Nanobody design against a Ruegeria DUF4377 domain-containing protein

Target sequence: MAVICAFPVPSANAGNDDEKLVFEIAADRVPCVGVAPMQCLVINGEFFYDSIVGYRHFDGQTAKICVLRTKRPAPIPADLGAFLFTRVPCED

Starting nanobody: QVQLQESGGGLVQAGGSLRLSCAASGRILRILSMGWFRQAPGKEREFVAAVRWSTGTTYNADSVKGRFTISRDNAKNTVSLQMNSLKPEDTAVYYCAALVDDRGPQGRKPYWGQGTQVTVSS

Backbone model:
Amino acid sequence: MAVICAFPVPSANAGNDDEKLVFEIAADRVPCVGVAPMQCLVINGEFFYDSIVGYRHFDGQTAKICVLRTKRPAPIPADLGAFLFTRVPCED
Amino acid sequence: QVQLQESGGGLVQAGGSLRLSCAASGRILRILSMGWFRQAPGKEREFVAAVRWSTGTTYNADSVKGRFTISRDNAKNTVSLQMNSLKPEDTAVYYCAALVDDRGPQGRKPYWGQGTQVTVSS
């Protein structure tokens, strides 16, 4: 996709930070400490402290899903991060 | 790009006290929580205490309740752990941890200090 160089026209849509990601989700949640002690999903080998809209995890079952990461509108609530994660179809 | 610097570890006799401190610095967007974990030789790292940054609510592992008190200084991005009535079983490397909103690909991310040794002699 990066083979065709973008022509130098400043883009007013530089604030659209949406990104499609592949989440490989481990079968079991692991005890962790988020804003408080919690059970974390393990995604791509790392603790995940947020939630995924449209995904319900069943312990004992791995999953591979596609997720759209979007910017949460300001002001960001005190205990939440800058991004919202939403399950989307993997095919486009 | 967040650094955690611990201080206050050392050698103390059983029944004594120590105060650990940890300051966060660097490119900090927002701290969501800070806390302490510990790891004794041959054991897994275990939770000790944490503070929710938004409210100041604290959480302690059962093994340290009544003896350890975690506190925060919001203005200095600092957490402290007052450790009283120390026992030989409290001997471990103590690690500071902070959950930070750093805009990484998976959202909120933990950072860890390098650890400070606490040794409680009988």

The site on this DUF4377 protein includes a nonpolar stretch from V33 to P37, a loop from I76 to A82 carrying acidic D79, and a region around F48, Y49 and D50. All structures and binding changes here are computed predictions, not measurements. Numbering runs sequentially along each chain, without an antibody scheme. Each round modifies the baseline, the best design so far.

Round 1 is L32Y+R52K. Binder L32, in CDR1, grazes target V35 and A78 to L80, while R52, in CDR2, forms a salt bridge with target D79. Predicted binding is weaker than the baseline's. K52 keeps the bridge and Y32 lies against target D79 to G81, but binder F47, L99 and D101 each lose a contact. The larger ring may shift the fit, though neither swap is isolated.

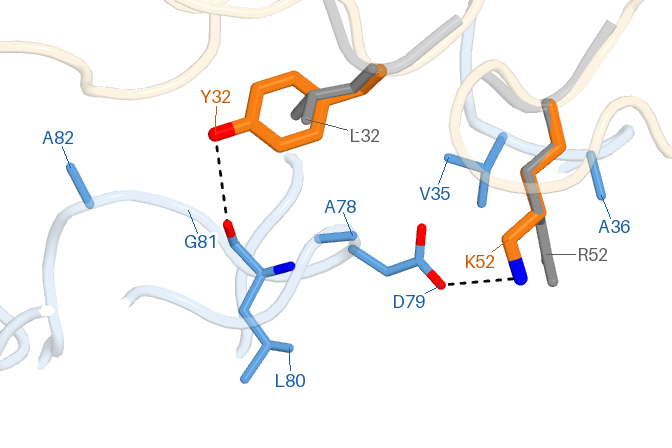
L32Y+R52K, with old side chains gray, new ones orange, and target residues including V35, D79 and L80 blue. The close-ups each come from a single predicted structure, whose polar contacts are dashed; the discussion ignores those that don't recur across predictions.

Round 2 is R30Y+L32T. Binder R30, in CDR1, rests on target I76 and hydrogen-bonds to the L80 backbone, which lies in the loop that binder L32 skims. The pair is expected to lower affinity sharply. No reliable pose emerges, so contacts cannot explain the loss.

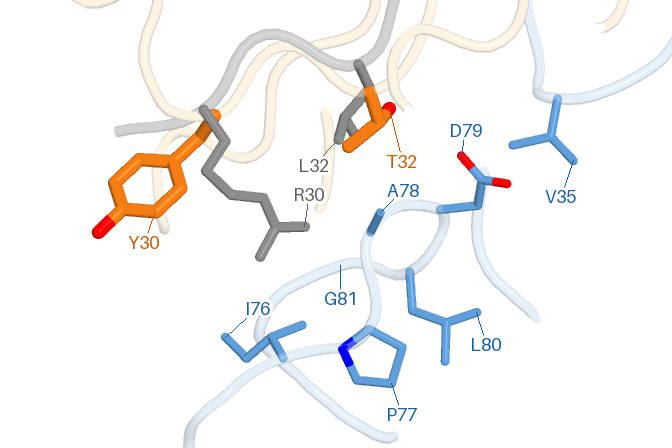
R30Y+L32T beside target V35, I76 and L80.

Round 3 is Y59E+Q106V. Binder Y59, in CDR2, covers target A36 and P37, and Q106, in CDR3, touches target I43 and hydrogen-bonds to its backbone. Modelled recognition is far poorer than the baseline's. The pose is uncertain, but glutamate is plausibly a poor cover for a nonpolar patch.

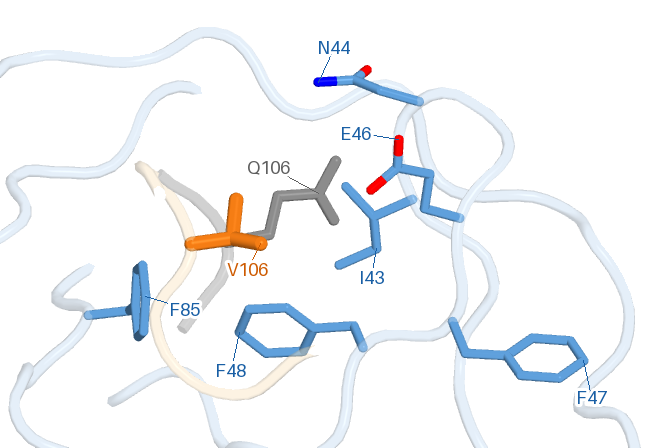
Q106V beside target I43, N44 and F48.

Round 4 tries L32W alone, enlarging the leucine near target V35 and D79. Versus the baseline, it is predicted to bind much worse. The binder cannot be placed confidently, and the indole may simply be too bulky.

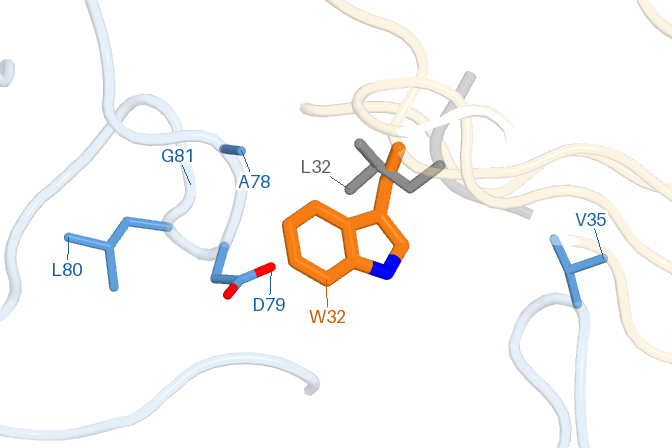
L32W beside target V35, D79 and L80.

Round 5 tries L32D at the same lightly touching position. It is predicted to leave the binder far less able to bind. Again there is no dependable pose. A carboxylate could be repelled by target D79 and would be costly to bury.

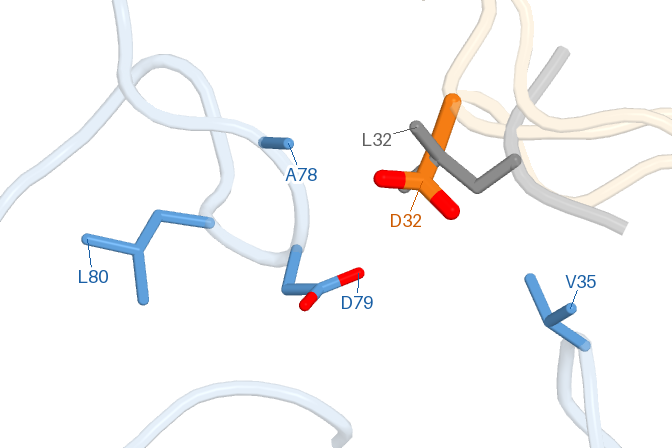
L32D beside target V35, A78 and D79.

Round 6 is R108F, in CDR3. The arginine lies against target Y49 and G81, forms a salt bridge with D50, and hydrogen-bonds to the Y49 and D79 backbones. Computed binding is far stronger than the baseline's, and R108F is carried forward. The phenyl ring nestles among target Y49, D50, L80 and G81. Burying a nonpolar ring here probably pays better than polar bonds that require stripping water from arginine.

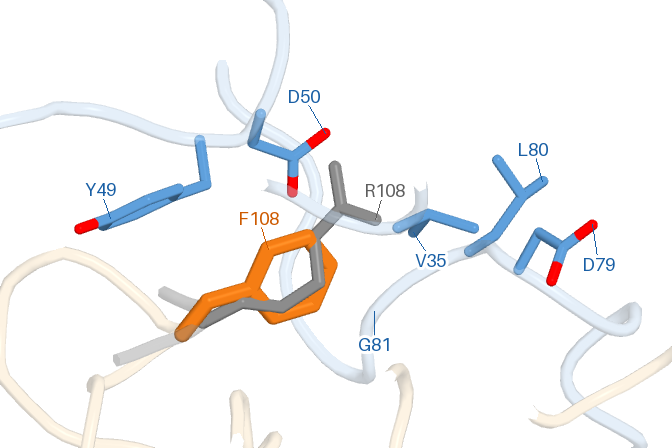
R108F beside target Y49, D50, L80 and G81.

Round 7 is Q106L+F108R. Binder Q106 now touches target F48 while bonding to the I43 backbone, and F108 sits by target Y49 and L80. The pair is expected to lower affinity. L106 contacts target F23, I43, E46 and F48, and R108 regains its salt bridge, but binder D101 and R103 lose contacts at target A82 and F83. Giving up the ring is the likely cost, given round 6.

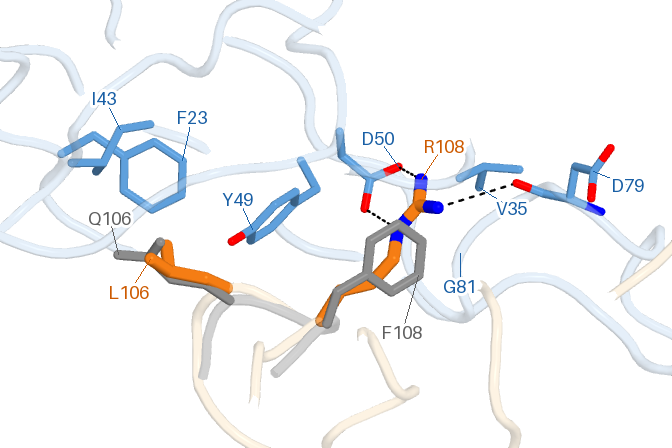
Q106L+F108R beside target F23, I43, Y49 and D50.

Round 8 is S54N+Y59L. Binder S54, in CDR2, hydrogen-bonds to target D79, and Y59 covers target A36 and P37. Predicted recognition is far poorer than the baseline's. With no trustworthy pose, the loss cannot be assigned to either swap.

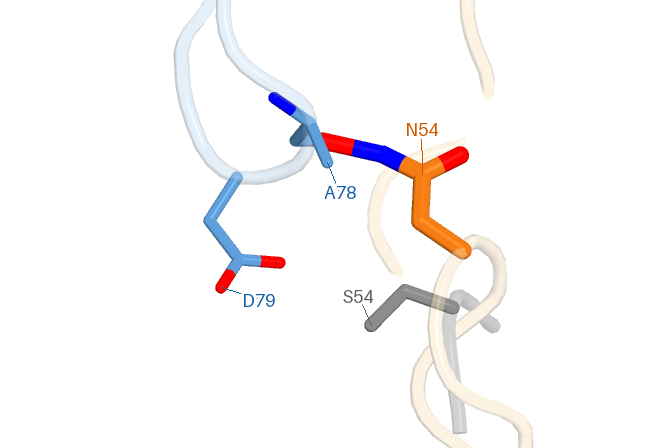
S54N beside target A78 and D79.

Round 9 is R30M+Y59W, changing the binder's partners for the target L80 backbone and for A36 and P37. Versus the baseline, it binds much worse in the model. M30 touches target A78, W59 reaches target A36 but misses P37, and binder R103 leaves target A82 and F83. Tryptophan may fit this patch less well than tyrosine, though the methionine could also contribute.

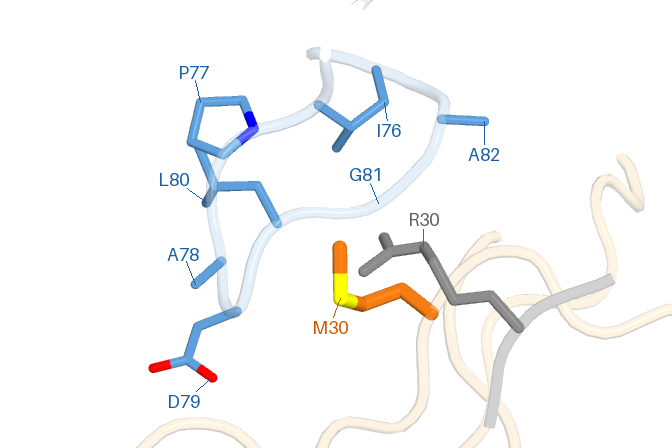
R30M beside target I76, A78 and L80.

Round 10 is Q106E, replacing the amide that meets target F48 and the I43 backbone. It is predicted to leave the binder much less able to bind. E106 holds no lasting contact, and binder D101 and R103 lose contacts at target A82 and F83. Glutamate cannot donate glutamine's hydrogen bond, and nearby target E46 may repel it.

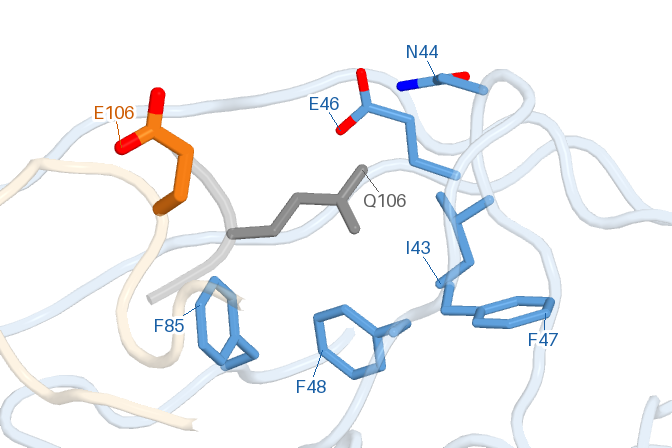
Q106E beside target I43, E46 and F48.

Round 11 is A50F+G104T. Binder A50, in CDR2, only brushes target V33, and G104, in CDR3, does the same with target R69 and F83. Computed binding is far weaker than the baseline's. F50 meets target V33 and T104 makes little contact, while binder R103 loses its packing and Q106 its hydrogen bond. Either added bulk or lost glycine flexibility could displace CDR3.

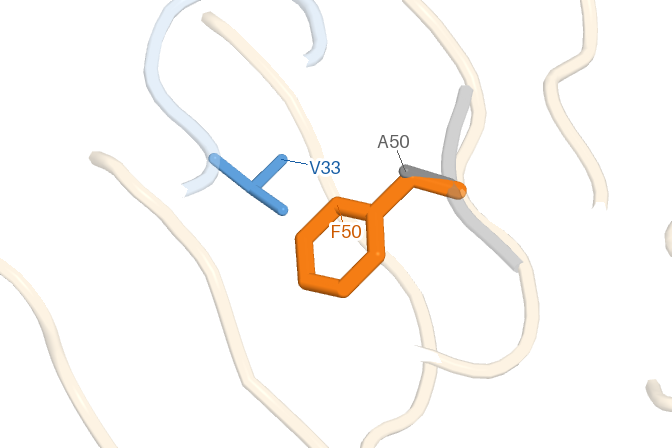
A50F beside target V33.

Round 12 is S54H+F108G, replacing the serine bonded to target D79 and the ring against target Y49 and L80. The pair is expected to lower affinity greatly. No pose is reliable, but glycine presumably leaves the ring's space empty.

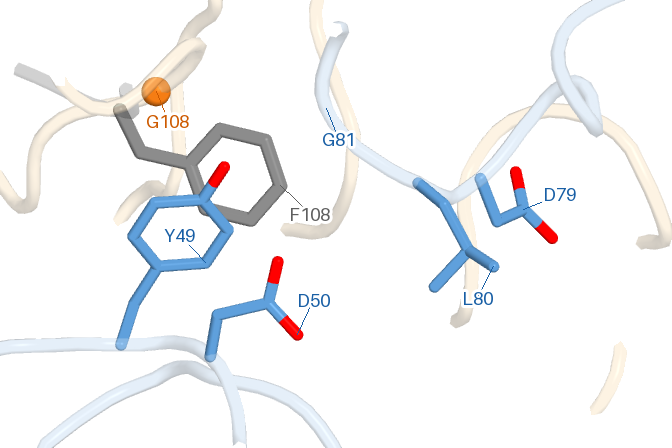
F108G beside target Y49, D50 and L80.

Round 13 is R30K+Y59L. The arginine bonds to the target L80 backbone, and the tyrosine rests on target A36 and P37. Modelled recognition is far poorer than the baseline's, and the pose is unresolved. Every pair that replaces binder Y59 has fared badly, which implicates the tyrosine without isolating it.

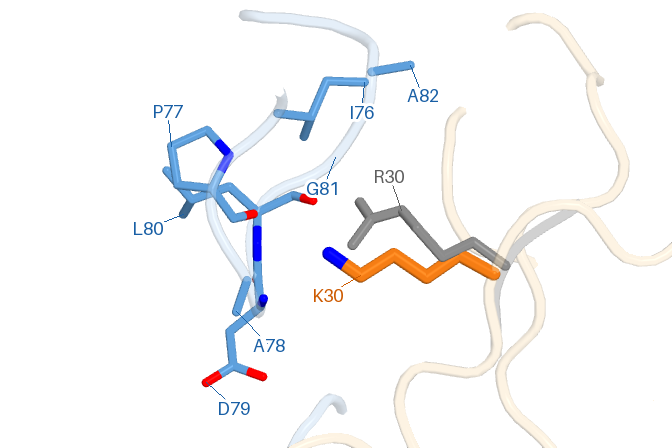
R30K laid onto the baseline's pose, beside target I76 to A82.

Round 14 is A50I+S54D. The alanine grazes target V33, and the serine bonds to target D79. Versus the baseline, the pair is predicted to bind much worse. I50 contacts target V33, while D54 touches target A78 and lacks the bond to D79. Several CDR3 contacts also disappear. Repulsion between the two aspartates is a plausible cause.

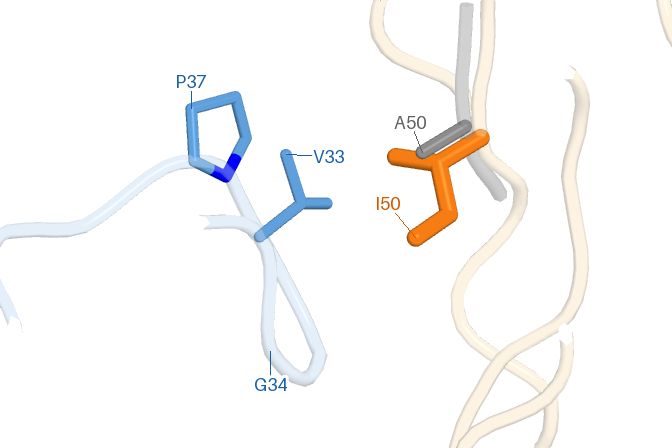
A50I beside target V33, G34 and P37.

Round 15 is R30V alone, at the position bonded to the target L80 backbone. It is predicted to leave the binder about as able to bind, and the baseline keeps R30. V30 makes no persistent contact, binder L32 gains one with target D79, and binder Q106 loses its hydrogen bond. The arginine appears dispensable, so the accompanying swaps may explain rounds 2, 9 and 13.

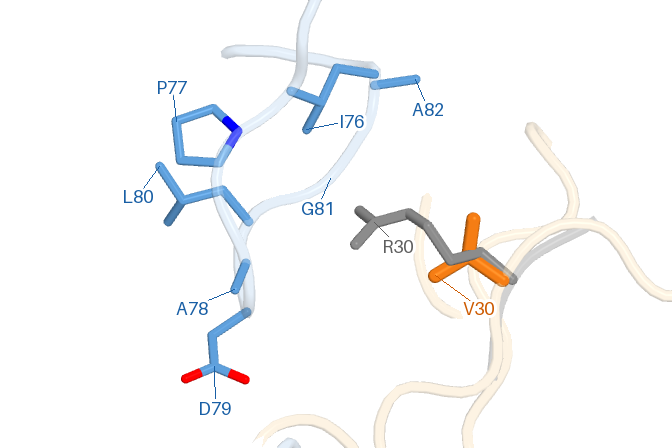
R30V beside target I76, A78 and L80.

Round 16 is Q106Y+P110M, both in CDR3. The glutamine meets target I43 and F48, and the proline rests on target Y49. Predicted binding is stronger than the baseline's, and both swaps are carried forward. Y106 lies against target F23 and F48 and hydrogen-bonds to N44. M110 stays on target Y49, and binder L99 gains target V35. Tyrosine's ring and hydroxyl seem suited to this mixed surface, but the credit belongs to the pair.

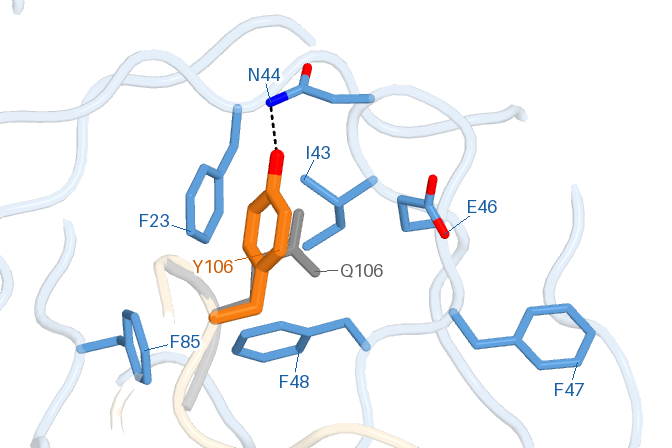
Q106Y beside target F23, N44 and F48.

Round 17 is L99G, in CDR3, where leucine spans target G34, V35 and Y49. The swap is expected to lower affinity steeply. G99 scarcely reaches target Y49, and binder D101 and R103 lose contacts with the target loop, despite some gains elsewhere. The leucine probably fills a central gap.

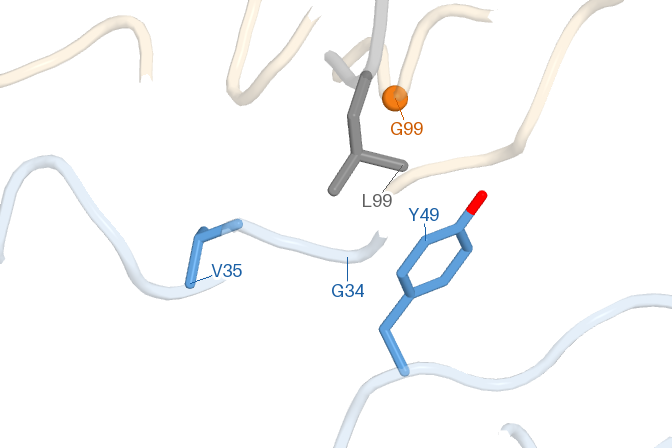
L99G beside target G34, V35 and Y49.

Round 18 is L99N, putting a similarly sized polar residue by target G34, V35 and Y49. Computed recognition is far poorer than the baseline's. N99 touches target G34 and bonds to the V33 backbone, but neither it nor binder M110 holds target Y49. Nonpolar character appears to matter as well as size.

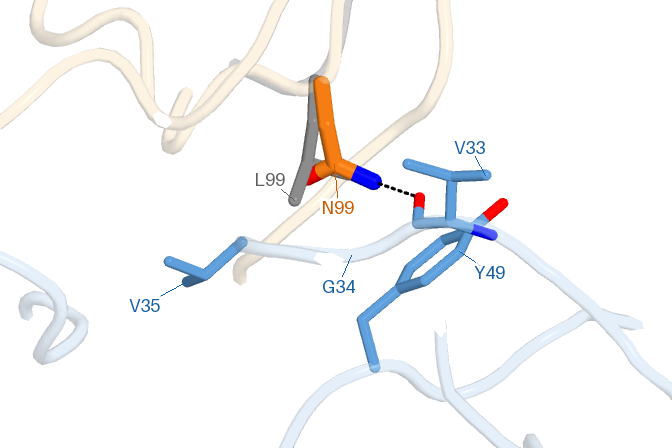
L99N beside target V33, G34 and Y49.

Round 19 is A50V, modestly enlarging the alanine that brushes target V33. Versus the baseline, it is predicted to bind about equally well, and A50 stays. V50 contacts target V33 and binder R52 adds packing against target D79, but binder L99 loses target V35. The gains and loss may cancel.

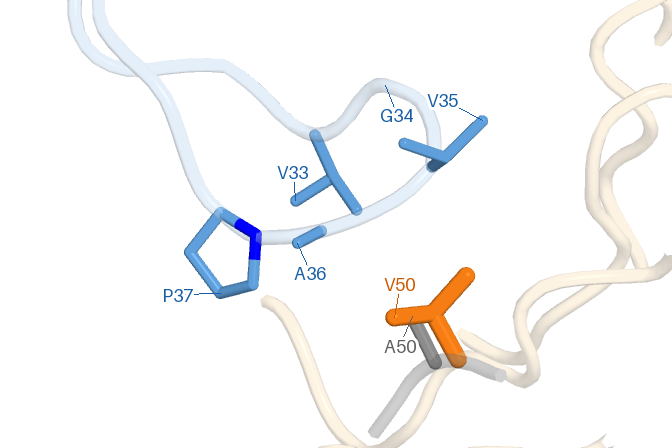
A50V beside target V33 to P37.

The best design overall is Q106Y+R108F+P110M, predicted to bind far better than the starting nanobody.

Final sequence: QVQLQESGGGLVQAGGSLRLSCAASGRILRILSMGWFRQAPGKEREFVAAVRWSTGTTYNADSVKGRFTISRDNAKNTVSLQMNSLKPEDTAVYYCAALVDDRGPYGFKMYWGQGTQVTVSS

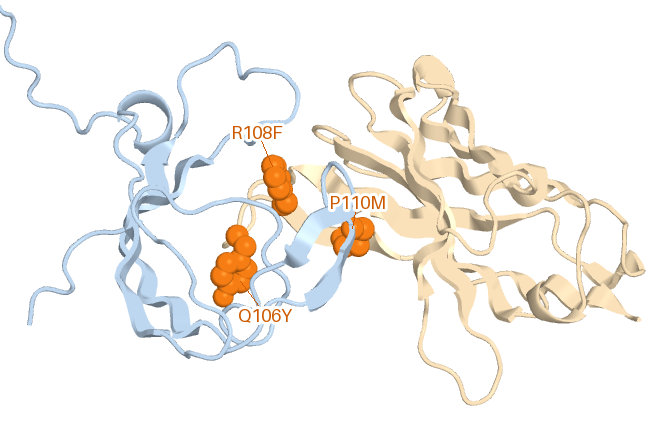
The final complex, with the target pale blue, the binder pale orange and the Q106Y+R108F+P110M side chains as orange spheres.

The predictions favor aromatic and nonpolar CDR3 side chains around target F48 and Y49. The clearest cases are binder F108, which outdoes a salt-bridging arginine, and L99, where neither glycine nor asparagine serves. Binder Y106, against target F23, N44 and F48, and M110, on target Y49, help as a pair. Contacts from binder D101 and R103 to target G81, A82 and F83 seem worth preserving, since many poorer variants lose some of them.

Elsewhere, the predictions favor keeping binder L32 and, on evidence from paired swaps only, Y59 over target A36 and P37 and R52 and S54 at target D79. Binder positions 30 and 50 tolerate valine without benefit. The swaps to avoid are tryptophan at binder position 32 and acidic residues near the target's own acids, at binder positions 32, 106 and probably 54.